The target is large ribosomal subunit protein uL23 from Leuconostoc mesenteroides subsp. mesenteroides.

Target sequence: MDARDIIRRPIITEASMAQTERKRYVFEVDTRATKPEIKKAIEEIFEVKVSGLNTANVRGKKKRQGRYVGYTRKLKKATVTLSKDSKDIQIFNEG

Starting antibody Fv, numbered sequentially along each chain: VH: QVQLVESGGGVVQPGRSLRLSCAASGFTFSDYDMHWVRQTTGKGLEWVAIITHNGRFQYYADSVKGRLTISRDNSKNTLYLQMNSLRVEDTALYYCARFENTPKKPINALDIWGQGTMVTVSS VL: DIQMTQSPSTLSASVGDRVTITCRASQSVSNLLAWYQQKPGKAPNLLIYKASNLQSGVPSRFSGSGSGTEFTLTISSLQPDDFATYYCQQHQFGITFGQGTRVEIK

Backbone model:
């Protein structure tokens, strides 16, 4: 699986942006991706050194549209911690 | 001494093309991500594009996507900006700049700038 | 896009004055903020990186502070060489510059 297919997009929230000071970055990743695959993909895409990796599956959120109730899609989050001798990850908008 | 020198600017009509060059010296060019930044009186400094140190990834400001192309030749220590379909709004002084985010020194800032080359797009 | 707003746009000051320039982000940029000085006819020059770190060769009268959405560049005692335009720049998500603050002689 190509590295860009594994690492989908950065998750940008107030909480995730605060973690970048500690060299931690949060990404949405393919739900089937394993930790070793995610680590390899991050290191390939950003040319950084990963020292820690945590993943979590996130349930879809309940949503209401008038009288209908549905759920947002399920996703997998990866929290990547860079080694202290690594360069930082640069986040740009994908066009 | 560390130096960046831009060239290739000029006066062109809308819809035409220009190619800008940036010659690097005094440092290991292939270690550094490189940027183009432009400046006008009306908008001040505006980021244009980045290319990674090995040339593998490029990113662009929304205002230039599809028209401007950043590239580099590490064997010649040269950064390029191919500018197609130029508009009056692209009139600016164009700087190349070095981004310092190496493993040894992750400053995350543009630490070395050239003096710029002027691009004027007018009919 | 993260918008960066500087204030004031222009300030007049005398040699020896304490000068403070602020930069506000439309959303948090953590500490990923740089300050640049630009003199007329010259390229920008890096002063401060990661909000508060002084670049090599920059006089100690320059200092930076802040985190999140509000940042400050301070010149403790203005010198003749400091009359210039100052820009903040974030790189938390993409790269955007403030509109600049021109410091003029009074």
């Amino acid at each position: 699986m190509d590295a860009r297919d594994i690492i989908r997009r950065p998750i940008i929230t107030e909480a995730s942006m605060a973690q970048t000071e500690r060299k931690r970055y949060v990404f949405e990743v393919d739900t089937r991706a394993t930790k070793p695959e995610i680590k390899k993909a991050i290191e390939e895409i950003f040319e950084v050194k990963v020292s820690g990796l945590n993943t979590a599956n996130v349930r879809g959120k309940k949503k209401r549209q008038g009288r209908y109730v549905g759920y947002t899609r399920k996703l997998k989050k990866a929290t990547v911690t860079l080694s202290k001798d690594s360069k930082d990850i640069q986040i740009f908008n994908e066009g | 001494q560390v130096q960046l020198v831009e060239s290739g600017g000029g006066v062109v009509q809308p819809g035409r093309s220009l190619r800008l060059s940036c010659a690097a010296s005094g440092f290991t060019f292939s270690d550094y991500d490189m940027h183009w930044v432009r400046q006008t009186t009306g908008k001040g400094l505006e980021w244009v594009a980045i290319i990674t140190h090995n040339g593998r990834f490029q990113y662009y400001a929304d205002s230039v996507k599809g028209r401007l192309t950043i590239s580099r030749d590490n064997s010649k220590n040269t950064l390029y900006l191919q500018m197609n379909s130029l508009r009056v709004e692209d009139t600016a002084l164009y700087y190349c700049a070095r981004f310092e985010n190496t493993p040894k020194k992750p400053i995350n800032a543009l630490d070395i700038w050239g003096q710029g080359t002027m691009v004027t797009v007018s009919s | 896009d993260i918008q960066m707003t500087q204030s004031p746009s222009t300030l007049s000051a005398s040699v020896g004055d304490r000068v403070t320039i602020t930069c506000r982000a439309s959303q948090s940029v953590s500490n990923l903020l740089a300050w640049y000085q630009q003199k007329p006819g010259k390229a920008p020059n890096l002063l401060i990186y990661k909000a508060s770190n002084l670049q090599s060769g920059v006089p100690s009268r320059f200092s930076g502070s802040g985190s999140g959405t509000e940042f400050t560049l301070t010149i403790s005692s203005l010198q003749p060489d400091d009359f210039a335009t100052y820009y903040c720049q974030q790189h938390q998500f993409g790269i955007t510059f403030g509109q600049g603050t021109r410091v003029e002689i009074k």

All structures and outcomes here are computed predictions, with no experimental confirmation.

Trial 1 combines heavy-chain R56N and light-chain F93L. With these applied, predicted binding is roughly maintained. The shorter asparagine gives up a salt bridge to target E44, while the leucine in CDR-L3 takes over the phenylalanine's packing against target I12, I91, F92 and N93. Neither the bridge nor the ring appears essential. The starting design remains the incumbent, the best so far.

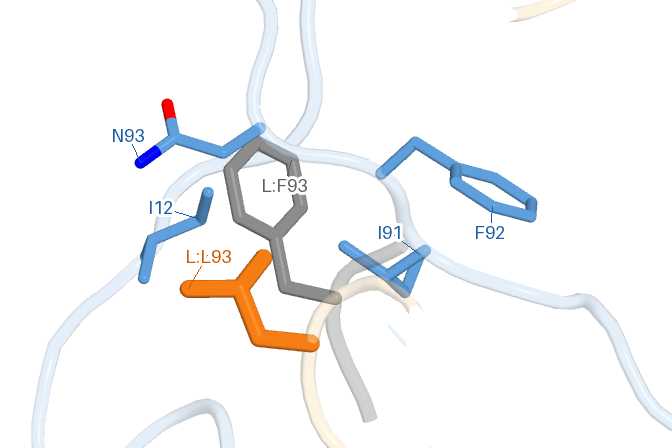
Light-chain F93L beside target I12, I91, F92 and N93, with the old side chain gray, the new one orange and the target blue. Dashes in these pictures mark polar contacts in a single prediction; the description keeps to bonds found in a majority of the models.

Trial 2 makes heavy-chain F99I and light-chain S30A. Next to the incumbent, this variant is predicted to bind about equally well. The isoleucine only grazes target Q90, where phenylalanine packed, and alanine lacks the hydroxyl that hydrogen-bonded to target E21. Both contacts seem dispensable, but the incumbent stays.

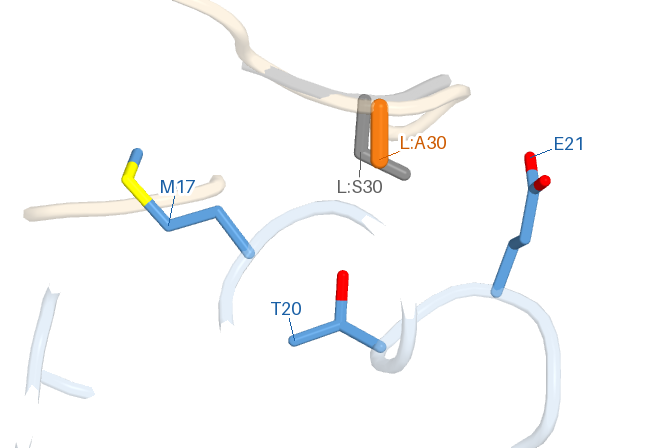
Light-chain S30A near target M17, T20 and E21.

In trial 3, heavy-chain I50V and N101D shift predicted binding sharply downward. No reliable complex emerges, so only the old contacts offer clues. The isoleucine packed against target F92, and the asparagine hydrogen-bonded to the backbone of target D88. Valine has less reach, and aspartate may be repelled by D88.

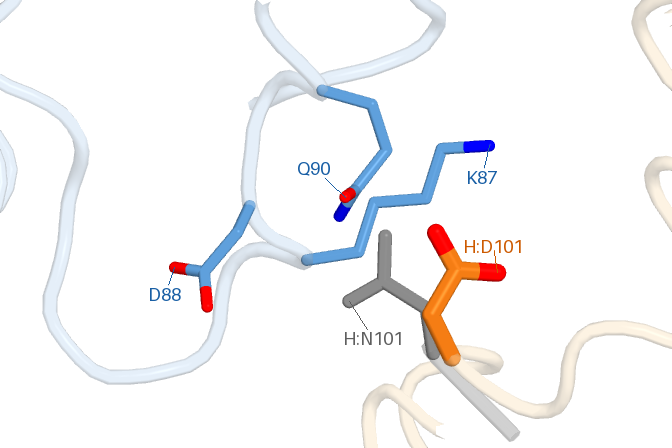
Heavy-chain N101D with target K87, D88 and Q90.

Trial 4 introduces heavy-chain N54D and F57Q, and the modelled consequence is a large loss, with no dependable placement of the antibody. In CDR-H2, the asparagine hydrogen-bonded to target E47 and the phenylalanine lay against target R4 and I45. Facing E47 with an acid or removing the nonpolar ring could each be responsible.

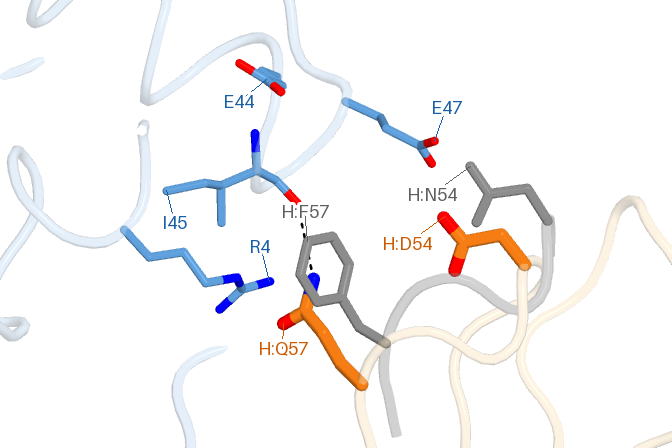
Heavy-chain F57Q and N54D with target R4, E44, I45 and E47.

Trial 5 pairs heavy-chain H53Y with light-chain Q92W. Predicted affinity falls steeply, and the binding geometry is uncertain. The histidine hydrogen-bonded to target E47, and the glutamine to target T20 and the backbone of M17. Larger aromatics may be unable to reproduce these bonds in the space available.

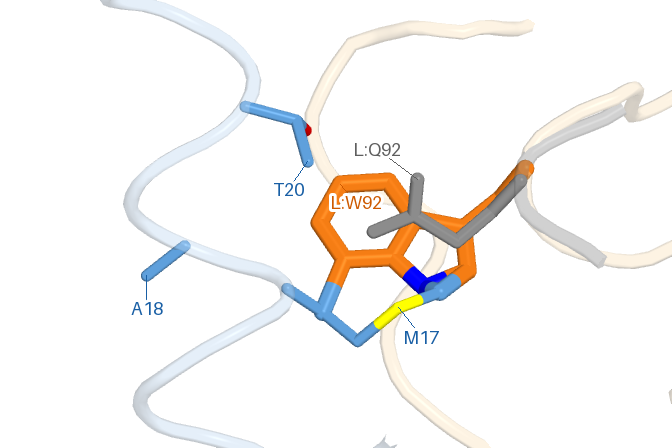
Light-chain Q92W beside target M17, A18 and T20.

Trial 6, heavy-chain N101D with light-chain F93D, is expected to come out far behind the incumbent. No trustworthy complex is found. Besides again placing an acid by target D88, it puts a charge where phenylalanine met target I12, I91 and F92. Stripping water from a carboxylate in such nonpolar surroundings is usually costly.

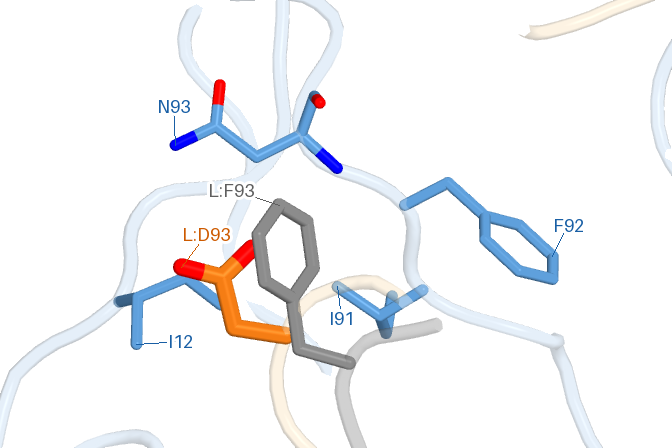
Light-chain F93D with target I12, I91, F92 and N93.

Trial 7 makes heavy-chain N108S and light-chain F93L. With both applied, predicted binding is enhanced. The serine in CDR-H3 keeps asparagine's hydrogen bond to target D88, though not the one to Q90. The leucine retains the ring's partners and adds target M17. Since F93L was part of a neutral pair earlier, the compact serine may be what helps, but neither substitution is tested alone. Both carry forward in the new incumbent.

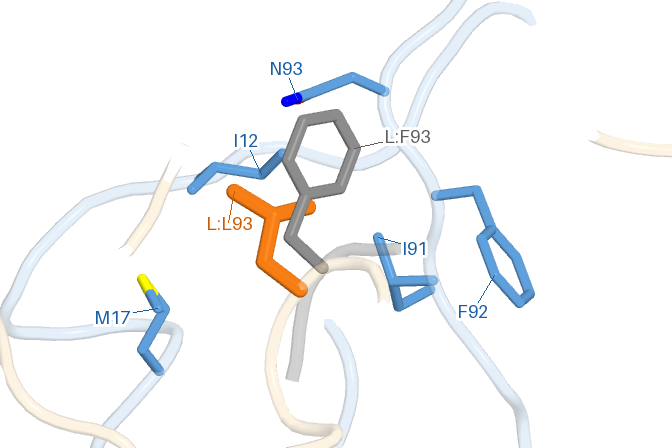
Light-chain F93L among target I12, M17, I91, F92 and N93.

Trial 8 changes CDR-L1 with light-chain S30H and N31K. Compared with the incumbent, the variant is predicted to bind worse. Histidine packs against target M17, A18 and E21, which serine hardly reached in the incumbent. Lysine, however, loses asparagine's contact with target E21 and forms no lasting salt bridge. An opposite charge nearby does not guarantee a pairing.

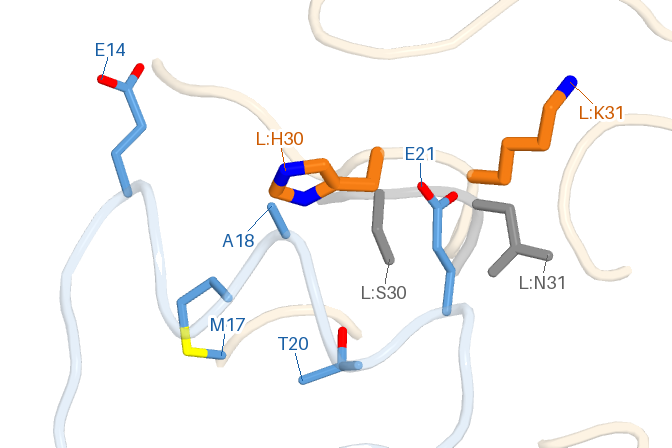
Light-chain S30H and N31K near target E14, M17, A18, T20 and E21.

In trial 9, heavy-chain P106A and light-chain N31D move predicted binding strongly in the unfavorable direction. The proline rested on target K87 and the asparagine on target E21, and neither replacement holds a contact. Heavy-chain S108 and light-chain K50 also release target D88. Proline may hold CDR-H3 in shape, and E21 may repel the new aspartate.

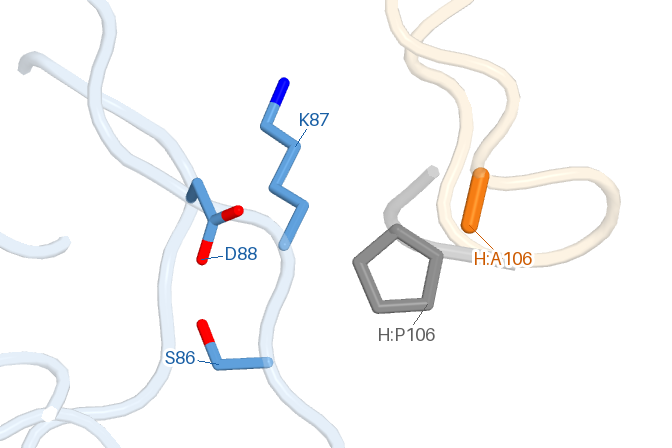
Heavy-chain P106A beside target S86, K87 and D88.

Trial 10 combines heavy-chain N54D with the reversion S108N, and the computed result is a large loss. The restored asparagine still hydrogen-bonds to target D88, whereas the aspartate brings negative charge close to target E47, which N54 only brushed. Repulsion would fit trial 4 too, although giving up the serine may contribute.

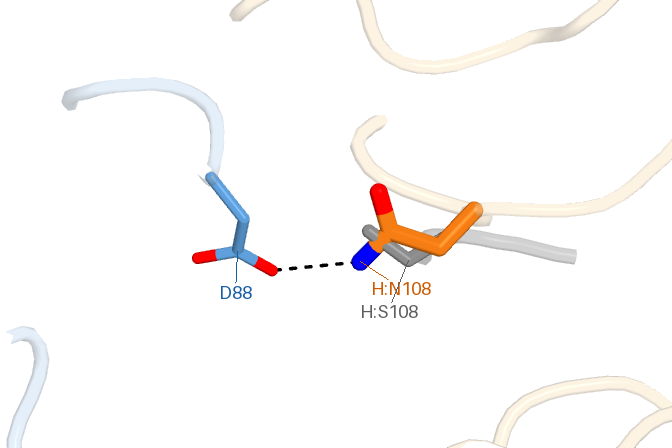
Heavy-chain S108N with target D88.

Trial 11 joins heavy-chain N101D and light-chain S30H. Predicted affinity goes down. The histidine gains a hydrogen bond to the backbone of target M17, but the aspartate loses asparagine's bond to the backbone of target D88. Heavy-chain S108 and light-chain K50 lose D88 as well, suggesting that the acid unsettles a whole network.

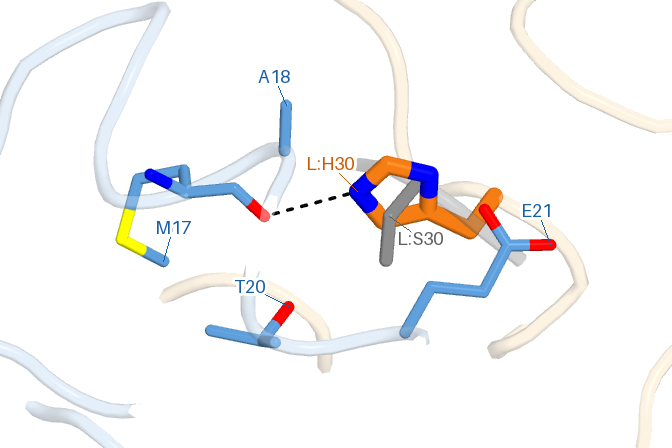
Light-chain S30H near target M17, A18, T20 and E21.

Trial 12, heavy-chain P106N with light-chain I95L, is expected to trail the incumbent. The leucine, like the isoleucine before it, makes only glancing contact with target F92. The asparagine loses proline's packing on target K87, and heavy-chain N101 lets go of target D88. This again points to proline supporting the loop.

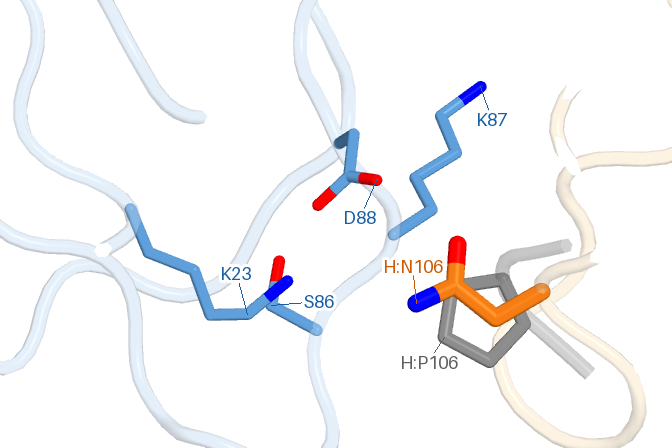
Heavy-chain P106N with target K23, S86, K87 and D88.

Trial 13 makes heavy-chain N101I and light-chain Q92R. With these in place, predicted binding is greatly reduced. Isoleucine packs against target K87 and D88, but its side chain cannot hydrogen-bond, and the other polar links to D88 disappear. Arginine keeps glutamine's bond to the backbone of target M17 but loses T20. Added packing seems a poor substitute for these polar contacts.

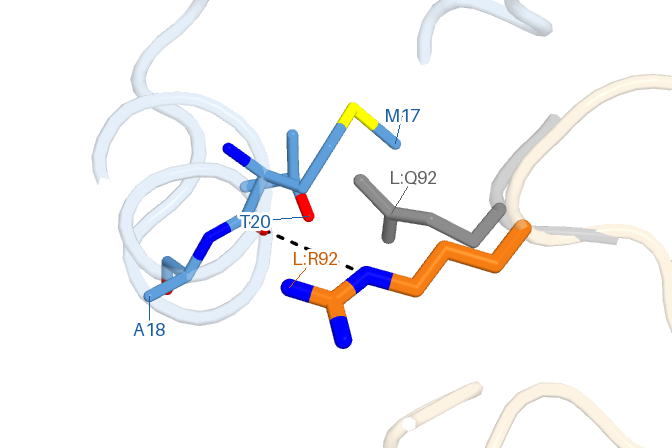
Light-chain Q92R beside target M17, A18 and T20.

Trial 14 introduces heavy-chain I50Y and light-chain Q92N. Against the incumbent, the variant is predicted to bind better. Tyrosine extends isoleucine's packing on target F92 to Q90, and heavy-chain S108 gains a hydrogen bond to that glutamine. The asparagine preserves both hydrogen bonds, to target T20 and the M17 backbone, with a shorter side chain. Either substitution could explain the gain, and both enter the new incumbent.

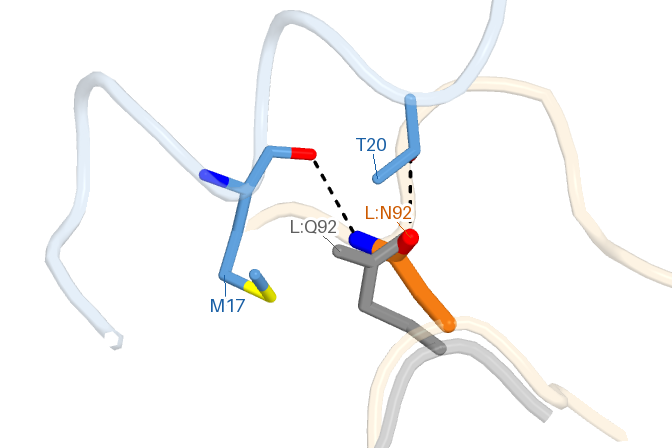
Light-chain Q92N with target M17 and T20.

In trial 15, heavy-chain P106D and S108H shift predicted binding unfavorably. The aspartate keeps contact with target K87 and bonds to the D88 backbone, but sits near D88's negative charge. Histidine retains serine's hydrogen bond to target Q90 while losing the one to D88, and heavy-chain N101 disengages. The new contacts apparently cannot repay those losses.

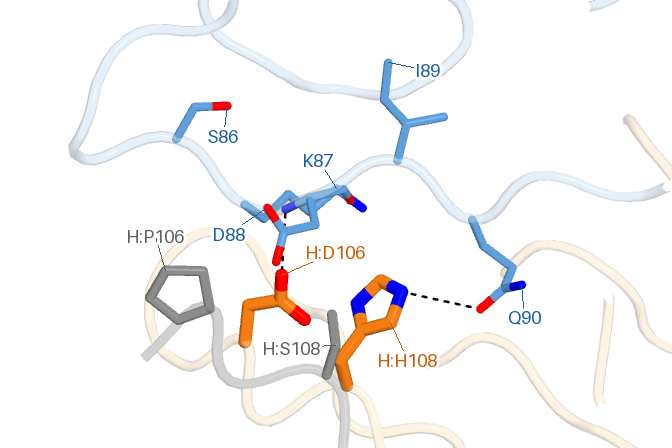
Heavy-chain P106D and S108H along target S86, K87, D88, I89 and Q90.

Trial 16 pairs heavy-chain D33N with the reversion Y50I. The modelled effect is a large loss, with no credible complex. The reversion removes the ring that covered target Q90 and F92, yet earlier designs docked with isoleucine there. The aspartate in CDR-H1 had no lasting target contact, so any role it plays is unexplained by the contacts.

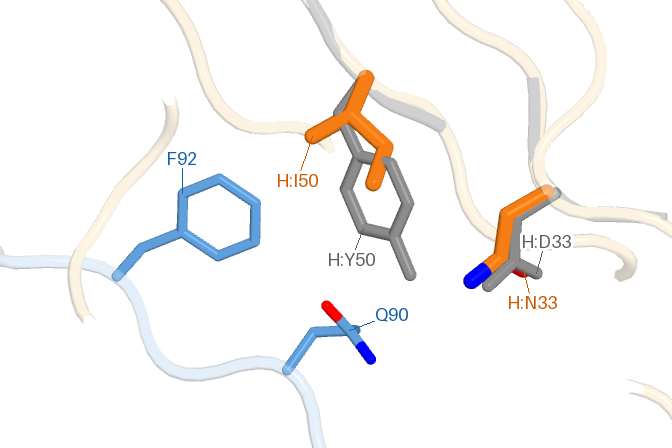
Heavy-chain Y50I and D33N, laid onto the earlier design's pose, with target Q90 and F92.

Trial 17 makes heavy-chain T102E and light-chain L93Y. Predicted affinity drops sharply. Tyrosine keeps leucine's packing partners and adds a hydrogen bond to target N93. The glutamate finds no steady partner where threonine grazed target K87, while heavy-chain P106 loses target S86 and K87, and heavy-chain S108 loses target Q90. A disturbed CDR-H3 is a plausible cause, though the tyrosine cannot be excluded.

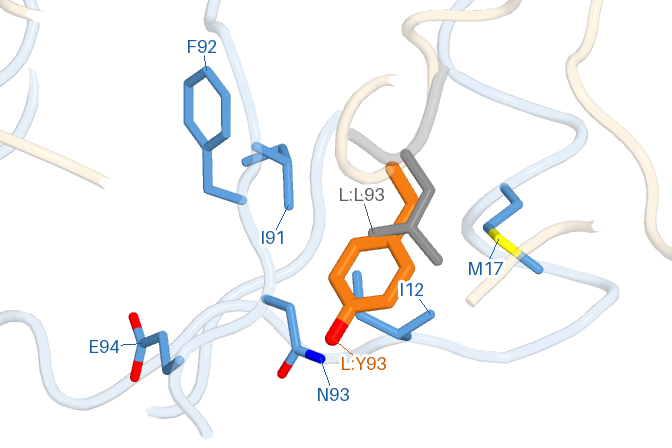
Light-chain L93Y among target I12, M17, I91, F92, N93 and E94.

The best design is that of trial 14, carrying heavy-chain I50Y and N108S and light-chain Q92N and F93L. Its interface is confidently modelled, and it is predicted to bind far better than the start.

Final sequence: VH: QVQLVESGGGVVQPGRSLRLSCAASGFTFSDYDMHWVRQTTGKGLEWVAYITHNGRFQYYADSVKGRLTISRDNSKNTLYLQMNSLRVEDTALYYCARFENTPKKPISALDIWGQGTMVTVSS VL: DIQMTQSPSTLSASVGDRVTITCRASQSVSNLLAWYQQKPGKAPNLLIYKASNLQSGVPSRFSGSGSGTEFTLTISSLQPDDFATYYCQQHNLGITFGQGTRVEIK

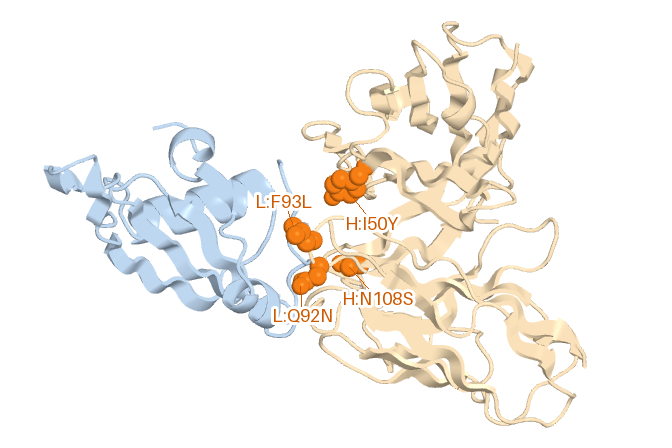
The final complex, with the target pale blue, the binder pale orange and side chains that differ from the start as orange spheres.

Because the substitutions come in pairs, the preferences at individual positions are inferences. The predictions favor nonpolar and aromatic cover around target I12, I91 and F92: leucine at light-chain 93, with heavy-chain W47, Y50 and Y59 against F92. Along target S86 to Q90, they favor heavy-chain P106 and small, neutral hydrogen-bond donors at heavy-chain N101 and S108, with light-chain K50 pairing with D88. Target M17 and T20 suit a compact amide at light-chain 92, and target E21 suits the neutral polar light-chain S30 and N31. Heavy-chain H53 and F57 are worth keeping against target E47 and I45.

The predictions disfavor new acids near target E21, E47 or D88, a charge at light-chain 93, bulky residues at light-chain 92 and replacement of heavy-chain P106. Above all, they favor preserving the polar network around target D88 over gaining an isolated contact elsewhere.